A tyrosine projects from a helix of the target, and several side chains of a 74-residue minibinder gather around it. The target is an ECF-subfamily RNA polymerase sigma-70 factor from Sinomicrobium, possibly a single domain of it. All structures and outcomes here are computer predictions, with no laboratory measurement behind them.

Target sequence: MQDEILYKQIQAGREEALGILFDKYFSRLCFYARHFTRSKELAEEIVADVFIKIWENRKKTDILNVRSYLHTSVKNRSLQIVEKEKIHGSTNGGHSYPDLKTTDHESHTISRESLEQVMAVIQKMPEQRRTVFLLNRVNGLKYSEISAALDISIHTVQNHMVSAIRFLYENLSKDYSSR

Starting binder: MSEAEELLEEFREQMEEYEEDFSGSSEEDRRIIRFMRIIGLLFAYAQIPDTEENREIRRRVREMMTEDIREFFR

Structure prediction before any mutation:
Amino acid sequence: MQDEILYKQIQAGREEALGILFDKYFSRLCFYARHFTRSKELAEEIVADVFIKIWENRKKTDILNVRSYLHTSVKNRSLQIVEKEKIHGSTNGGHSYPDLKTTDHESHTISRESLEQVMAVIQKMPEQRRTVFLLNRVNGLKYSEISAALDISIHTVQNHMVSAIRFLYENLSKDYSSR
Amino acid sequence: MSEAEELLEEFREQMEEYEEDFSGSSEEDRRIIRFMRIIGLLFAYAQIPDTEENREIRRRVREMMTEDIREFFR
């Protein structure tokens, strides 16, 4: 079922289609919002507000690309809230990683440790490059959808992706190249 | 189609975009593509909930990632 079909059902007043779309995107959009807000609770509130607005405006708004619209809306709302609330989290100098310490960090942690290493390298990227990469890799957006969500050319998206992939390769694959 | 299966289909489509970006026939481009498949599978595995419904698909993703890692370090 394509998102655009779900949106047409939402426009027709079917609340269950809104619930399906919400469940599909909630976790990924919260991850995206949290990138700006540094707050899980605020991110959840922002995402919920976006879906409430989709429902309220269902008869007045036509959405051509649902994924791009959702990410644009979350970004805009997140930035608006951060500015209004005067949230002073250090996004330029500090890394605020979720606490990943668990009791199972020994024999069952290879994938978690690898993900932590990848995320650490991603955090070293310039901000727009990092945002483009995460939208692609975590949120599942195609290059054209990222272009629409961030209002940048698809060529710029492609350049960011190529640069991000090379950066990851160079910084993580050295363990293979026999140093 | 389940949420997990949709996520893997998204990943497959994204790999096509990466392959176009690194479409040279060089050994390095091939290694970069295999590396990105490993990274993509790692993210996909982290995003698929650890539930009984997802047990088989998570096992399949682990096997795919393990094979790609073996080939990368060969």
């Amino acid at each position: 079922m394509q998102d655009e079909i779900l949106y047409k059902q939402i426009q027709a007043g079917r609340e269950e289609a809104l619930g399906i779309l919400f469940d599909k995107y909630f976790s990924r959009l919260c991850f995206y919002a949290r990138h700006f807000t540094r707050s899980k609770e605020l991110a959840e509130e922002i995402v919920a507000d976006v879906f409430i607005k989709i429902w309220e405006n269902r008869k007045k708004t036509d959405i051509l690309n649902v994924r791009s619209y959702l990410h644009t809306s979350v970004k805009n709302r997140s930035l608006q809230i951060v500015e209004k609330e005067k949230i002073h989290g250090s996004t330029n100098g500090g890394h605020s990683y979720p606490d990943l310490k668990t009791t199972d960090h020994e024999s069952h942690t290879i994938s978690r440790e690898s993900l932590e290493q990848v995320m650490a390298v991603i955090q070293k990227m310039p901000e727009q490059r990092r945002t483009v990469f995460l939208l692609n890799r975590v949120n599942g957006l195609k290059y054209s959808e990222i272009s629409a969500a961030l209002d940048i050319s698809i060529h710029t998206v492609q350049n960011h992706m190529v640069s991000a992939i090379r950066f990851l390769y160079e910084n993580l694959s050295k363990d293979y190249s026999s140093r | 189609m389940s949420e997990a299966e949709e996520l893997l289909e998204e990943f497959r489509e994204q790999m096509e975009e990466y392959e176009e970006d690194f479409s040279g026939s060089s050994e390095e481009d091939r290694r970069i593509i295999r590396f990105m498949r490993i990274i993509g599978l790692l993210f996909a595995y982290a995003q698929i909930p650890d539930t009984e419904e997802n047990r088989e698909i998570r096992r399949r993703v682990r096997e795919m990632m393990t094979e790609d890692i073996r080939e990368f370090f060969r």

That tyrosine is the target's Tyr169. The binder meets the site mainly with its first two helices, joined by the end of its third. Every mutation is made in the binder, on the running best.

The model suggests that phenylalanine 43 to lysine with glutamine 47 to glutamate leaves affinity far lower than before. No reliable pose emerges. In the second helix, Phe43 rests against target Leu115, Val118, Met119, Ile122 and Val138, while Gln47 hydrogen-bonds to the Val138 backbone. Placing a charge in that hydrophobic patch is probably costly.

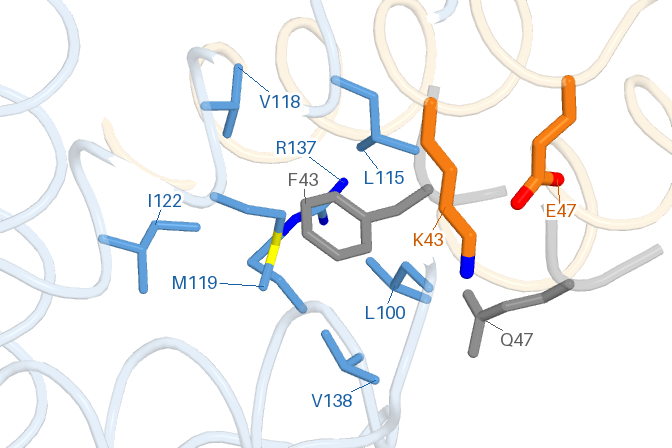
Lys43 and Glu47 near target Leu115, Ile122 and Val138, with old side chains gray, new ones orange and target residues blue. Throughout, dashed lines are the polar contacts of just the one model drawn; the text counts only contacts that most of the models share.

The variant carrying glutamate 6 to threonine and glutamate 10 to aspartate is predicted to engage the target about as strongly as the running best. These first-helix positions give up salt bridges to target Lys24, Arg28 and Arg67. Thr6 hydrogen-bonds to target Gln2, and the shorter Asp10 only grazes Arg67, so the bridges appear dispensable.

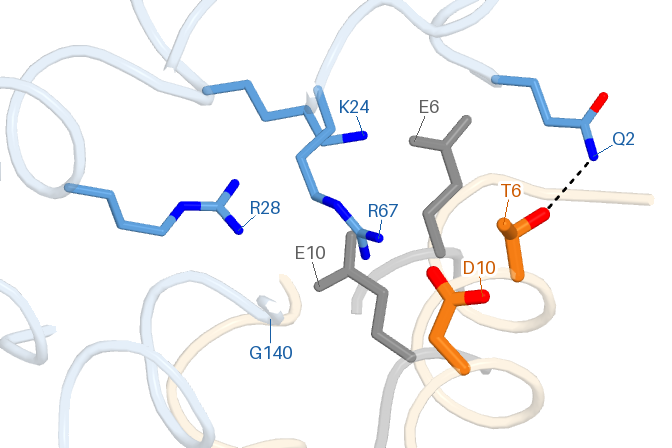
Thr6 and Asp10 with target Gln2, Lys24, Arg28 and Arg67.

Isoleucine 32 to threonine with phenylalanine 35 to tyrosine likely makes a much looser binder, one the model cannot place with confidence. Both original second-helix residues lie against target Tyr169, and Phe35 also meets Leu168 and Leu172. Each mutation brings a hydroxyl to a largely nonpolar contact, and either could be responsible.

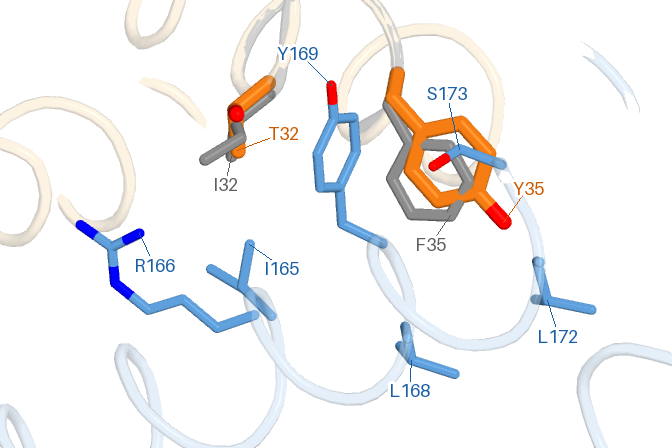
Thr32 and Tyr35, overlaid on the earlier pose, by target Leu168, Tyr169 and Leu172.

Judged against the running best, aspartate 21 to isoleucine with phenylalanine 73 to leucine confers little change in predicted binding. In the loop after the first helix, Ile21 loses the hydrogen bonds to target Tyr143 and Gln158 but still touches both and adds Met161. Near the C-terminus, Leu73 keeps target Tyr176 and reaches Arg179. New packing may offset the lost bonds.

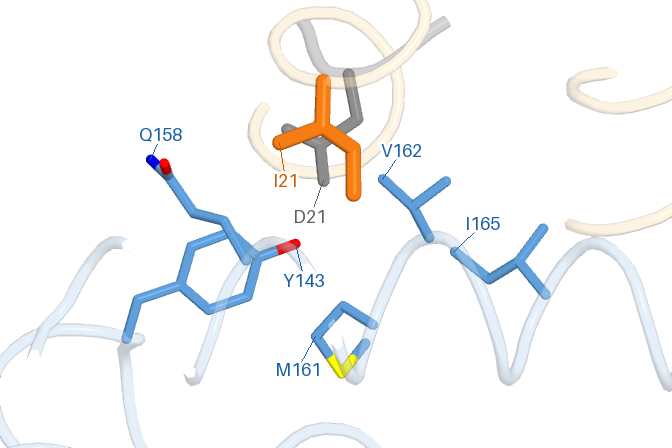
Ile21 with target Tyr143, Gln158, Met161 and Val162.

With glutamate 17 to methionine and phenylalanine 22 to isoleucine, the modelled interaction is severely undermined. No dependable pose remains. Glu17, in the first helix, lies along target Lys142 and Tyr143 and hydrogen-bonds to the Tyr143 backbone, a bond methionine cannot reproduce. The loop residue Phe22 covers target Val162, Ile165 and Arg166.

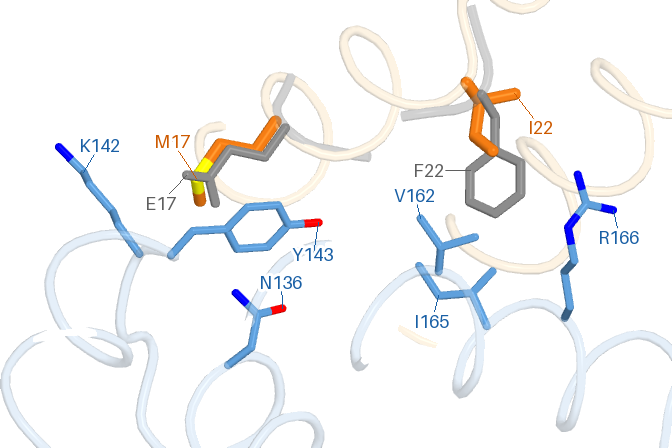
Met17 and Ile22, overlaid on the earlier pose, near target Lys142, Tyr143 and Val162.

The model suggests that glutamate 17 to arginine with phenylalanine 22 to tyrosine leaves affinity far lower. Arg17 merely brushes target Lys142, whose charge may repel it, and Tyr22 scarcely reaches Val162. Binder Gln14 and Asp21 also lose hydrogen bonds. Both designs that remove Glu17 fare badly, but both also alter position 22.

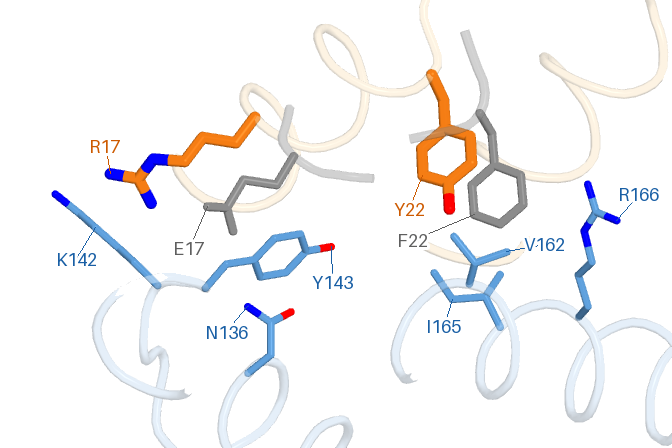
Arg17 and Tyr22 with target Lys142, Tyr143, Val162 and Ile165.

The variant with tyrosine 18 to arginine and leucine 42 to asparagine is expected to engage the target far less strongly than the running best. Its placement is uncertain. Tyr18, in the first helix, hydrogen-bonds to target Asn136 and Arg137 and touches Met161 and Ile165. Leu42, in the second, contacts target Ser111, Ser114 and Leu115. The polar replacements plausibly sacrifice packing on both helices.

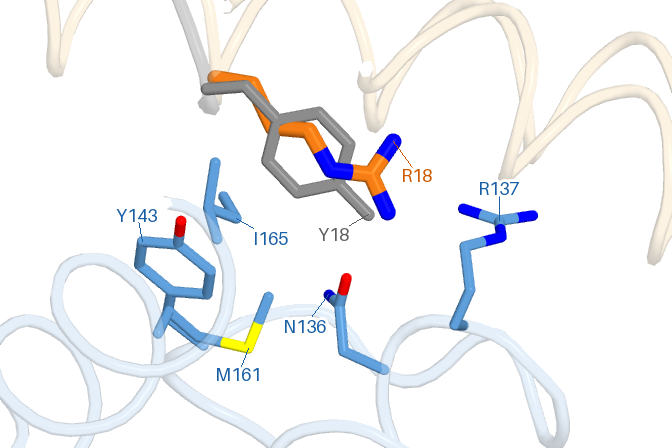
Arg18, overlaid on the earlier pose, among target Asn136, Arg137, Met161 and Ile165.

Methionine 36 to asparagine with phenylalanine 73 to arginine likely makes a tighter binder. In the second helix, Asn36 gives up target Phe133, keeps Ile165 and hydrogen-bonds to Arg137, while binder Gln14 and Tyr18 lose their bonds to that arginine or its neighbor Asn136. Arg73 trades packing against target Tyr176 for a bond to its backbone and contact with Ser177 and Ser178. Either new hydrogen bond could contribute, and both mutations enter the running best.

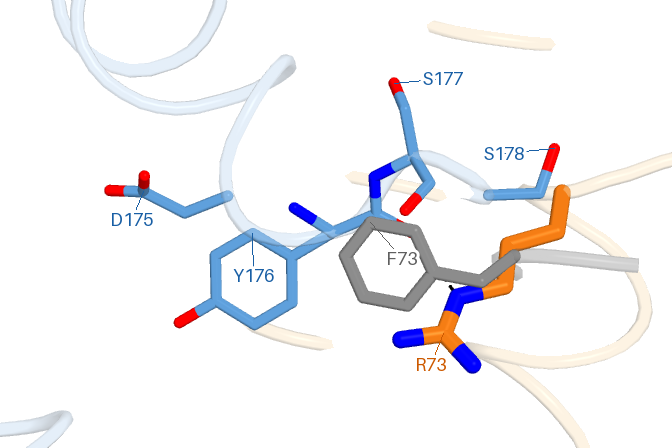
Arg73 with target Tyr176, Ser177 and Ser178.

Against this new running best, methionine 1 to serine with glutamine 47 to glutamate confers no clear change in predicted binding. The N-terminal Ser1 hydrogen-bonds to target Gln2. Glu47 exchanges a bond to the target's Arg137 backbone for a salt bridge with Arg28, which binder Glu10 loses. Glutamate's tolerance here points to Lys43 as the earlier liability, although the background differs.

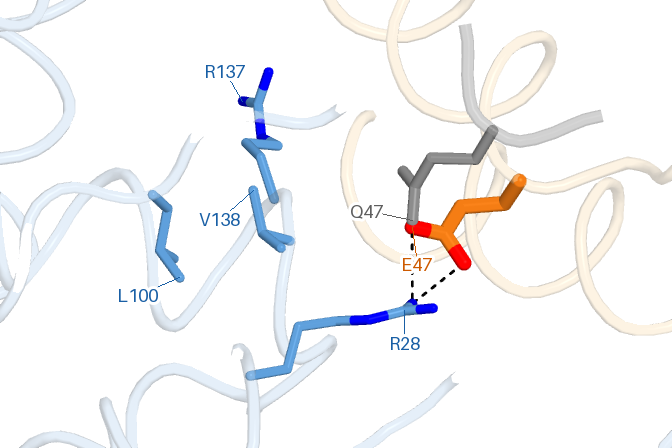
Glu47 with target Arg28, Arg137 and Val138.

With tyrosine 18 to phenylalanine and phenylalanine 35 to glutamine, the computed interaction is undermined. Phe18 retains target Val162 and Ile165 and adds Met161. Gln35 touches target Ile165 and Tyr169 but loses Leu168, Leu172, Ser173 and Tyr176, and binder Arg31 loses its bond to Tyr169. The missing ring at position 35 is the likelier cause.

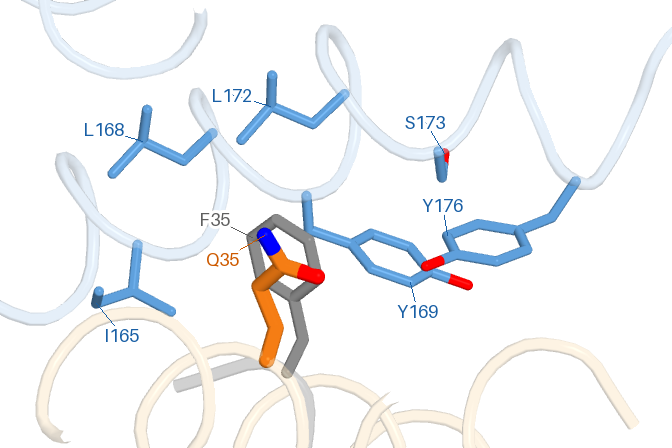
Gln35 with target Ile165, Leu168, Tyr169 and Leu172.

The model suggests that methionine 1 to histidine with phenylalanine 72 to leucine leaves affinity about where it was. His1 hardly meets the target. In the third helix, Leu72 keeps target Tyr176 but lets go of Tyr169 and Ser173, so a ring here appears not to be essential.

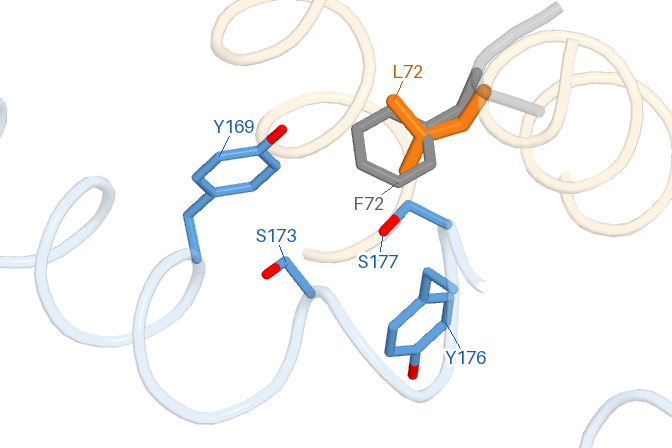
Leu72 with target Tyr169, Ser173 and Tyr176.

The variant with asparagine 36 to lysine and leucine 42 to tyrosine is predicted to engage the target far less strongly than the running best. Lys36 finds no stable partner, losing the bond to target Arg137, a residue of like charge. The bulkier Tyr42 reaches target Leu100, Met119 and Ile122 as the pose shifts, and binder Glu10 and Gln14 lose polar contacts. Repulsion, crowding or both may displace the binder.

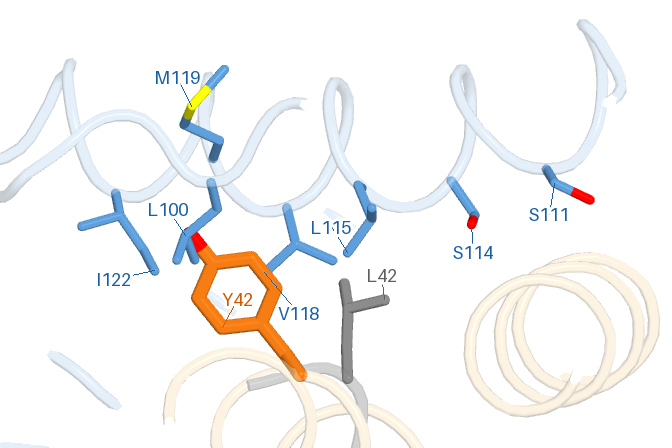
Tyr42 with target Leu100, Leu115, Met119 and Ile122.

Glutamate 28 to aspartate with arginine 31 to lysine likely makes the binder neither tighter nor looser. Both shorter side chains, early in the second helix, retreat from target Tyr169, and the Arg31 hydrogen bond disappears. These contacts seem secondary, although a new salt bridge from binder Arg62 to target Glu106 may compensate.

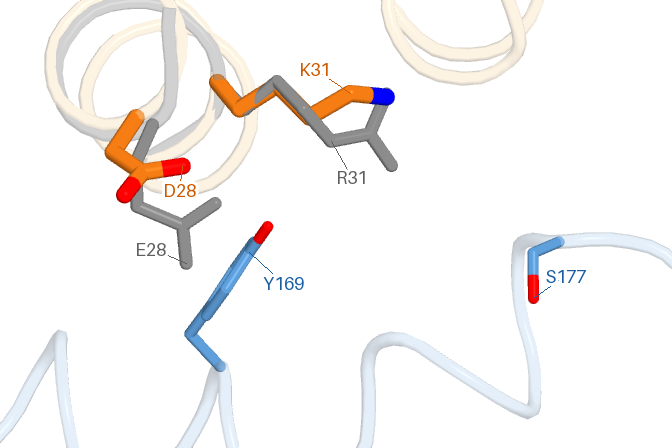
Asp28 and Lys31 near target Tyr169 and Ser177.

Judged against the running best, phenylalanine 22 to leucine with phenylalanine 72 to tyrosine confers improved predicted binding. Phe22 has no persistent target contact by this stage, and Leu22 only skims target Val162. Tyr72 stays against target Tyr169 and Tyr176, exchanging Ser173 for Ser177. These small changes do not clearly explain the gain. Both mutations are carried forward.

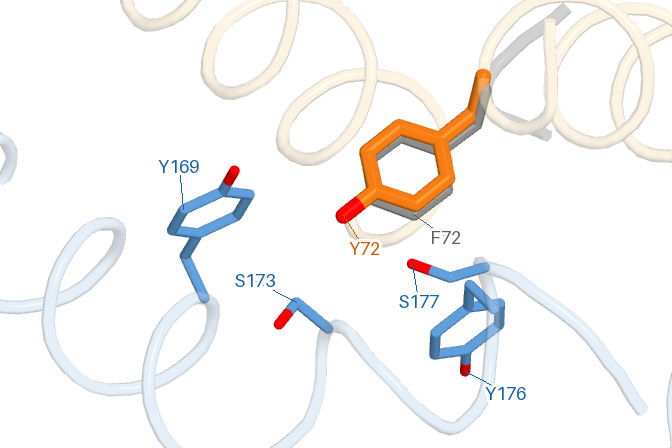
Tyr72 with target Tyr169, Tyr176 and Ser177.

With phenylalanine 35 to histidine and glutamine 47 to tryptophan, the modelled interaction is heavily undermined. The model settles on no trustworthy pose. Histidine is smaller and more polar than the ring lying against target Leu168, Tyr169, Leu172 and Tyr176. Tryptophan is unlikely to preserve Gln47's hydrogen bonds to target Arg28 and the Arg137 backbone, and may crowd Leu100 and Val138.

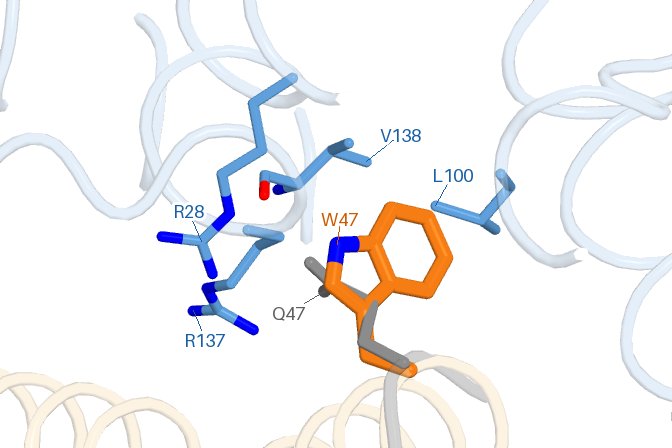
Trp47, overlaid on the earlier pose, near target Arg28, Leu100, Arg137 and Val138.

The best design overall carries Leu22, Asn36, Tyr72 and Arg73. Its interface is confidently modelled, and it is predicted to bind far better than the starting binder.

Final binder: MSEAEELLEEFREQMEEYEEDLSGSSEEDRRIIRFNRIIGLLFAYAQIPDTEENREIRRRVREMMTEDIREYRR

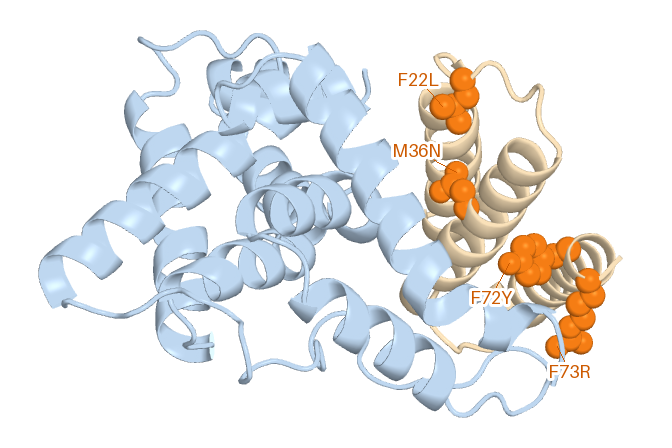
The final complex, with the target pale blue, the binder pale orange and side chains that differ from the start as orange spheres.

Because mutations come in pairs, preferences at single positions are inferences. The predictions favor two hydrophobic anchors on the binder's second helix: Phe35, supported by Ile32, in the target's Leu168, Tyr169 and Leu172 patch, and Phe43, supported by Leu42, in the patch around Leu115, Val118 and Ile122. Between them, they favor a small, neutral hydrogen-bonding residue, Asn36, facing target Arg137. They also favor Glu17 beside target Lys142 and Tyr143, an aromatic residue at 18 against Ile165, Leu22 in the loop, and Tyr72 and Arg73 around target Tyr176. Binder positions 1, 6, 10, 21, 28 and 31 tolerate the replacements tried, and 47 accepts glutamine or glutamate. The predictions disfavor polar or charged replacements at 32, 35, 42 and 43, positive charge at 17, 18 or 36, and bulky rings at 42 or 47.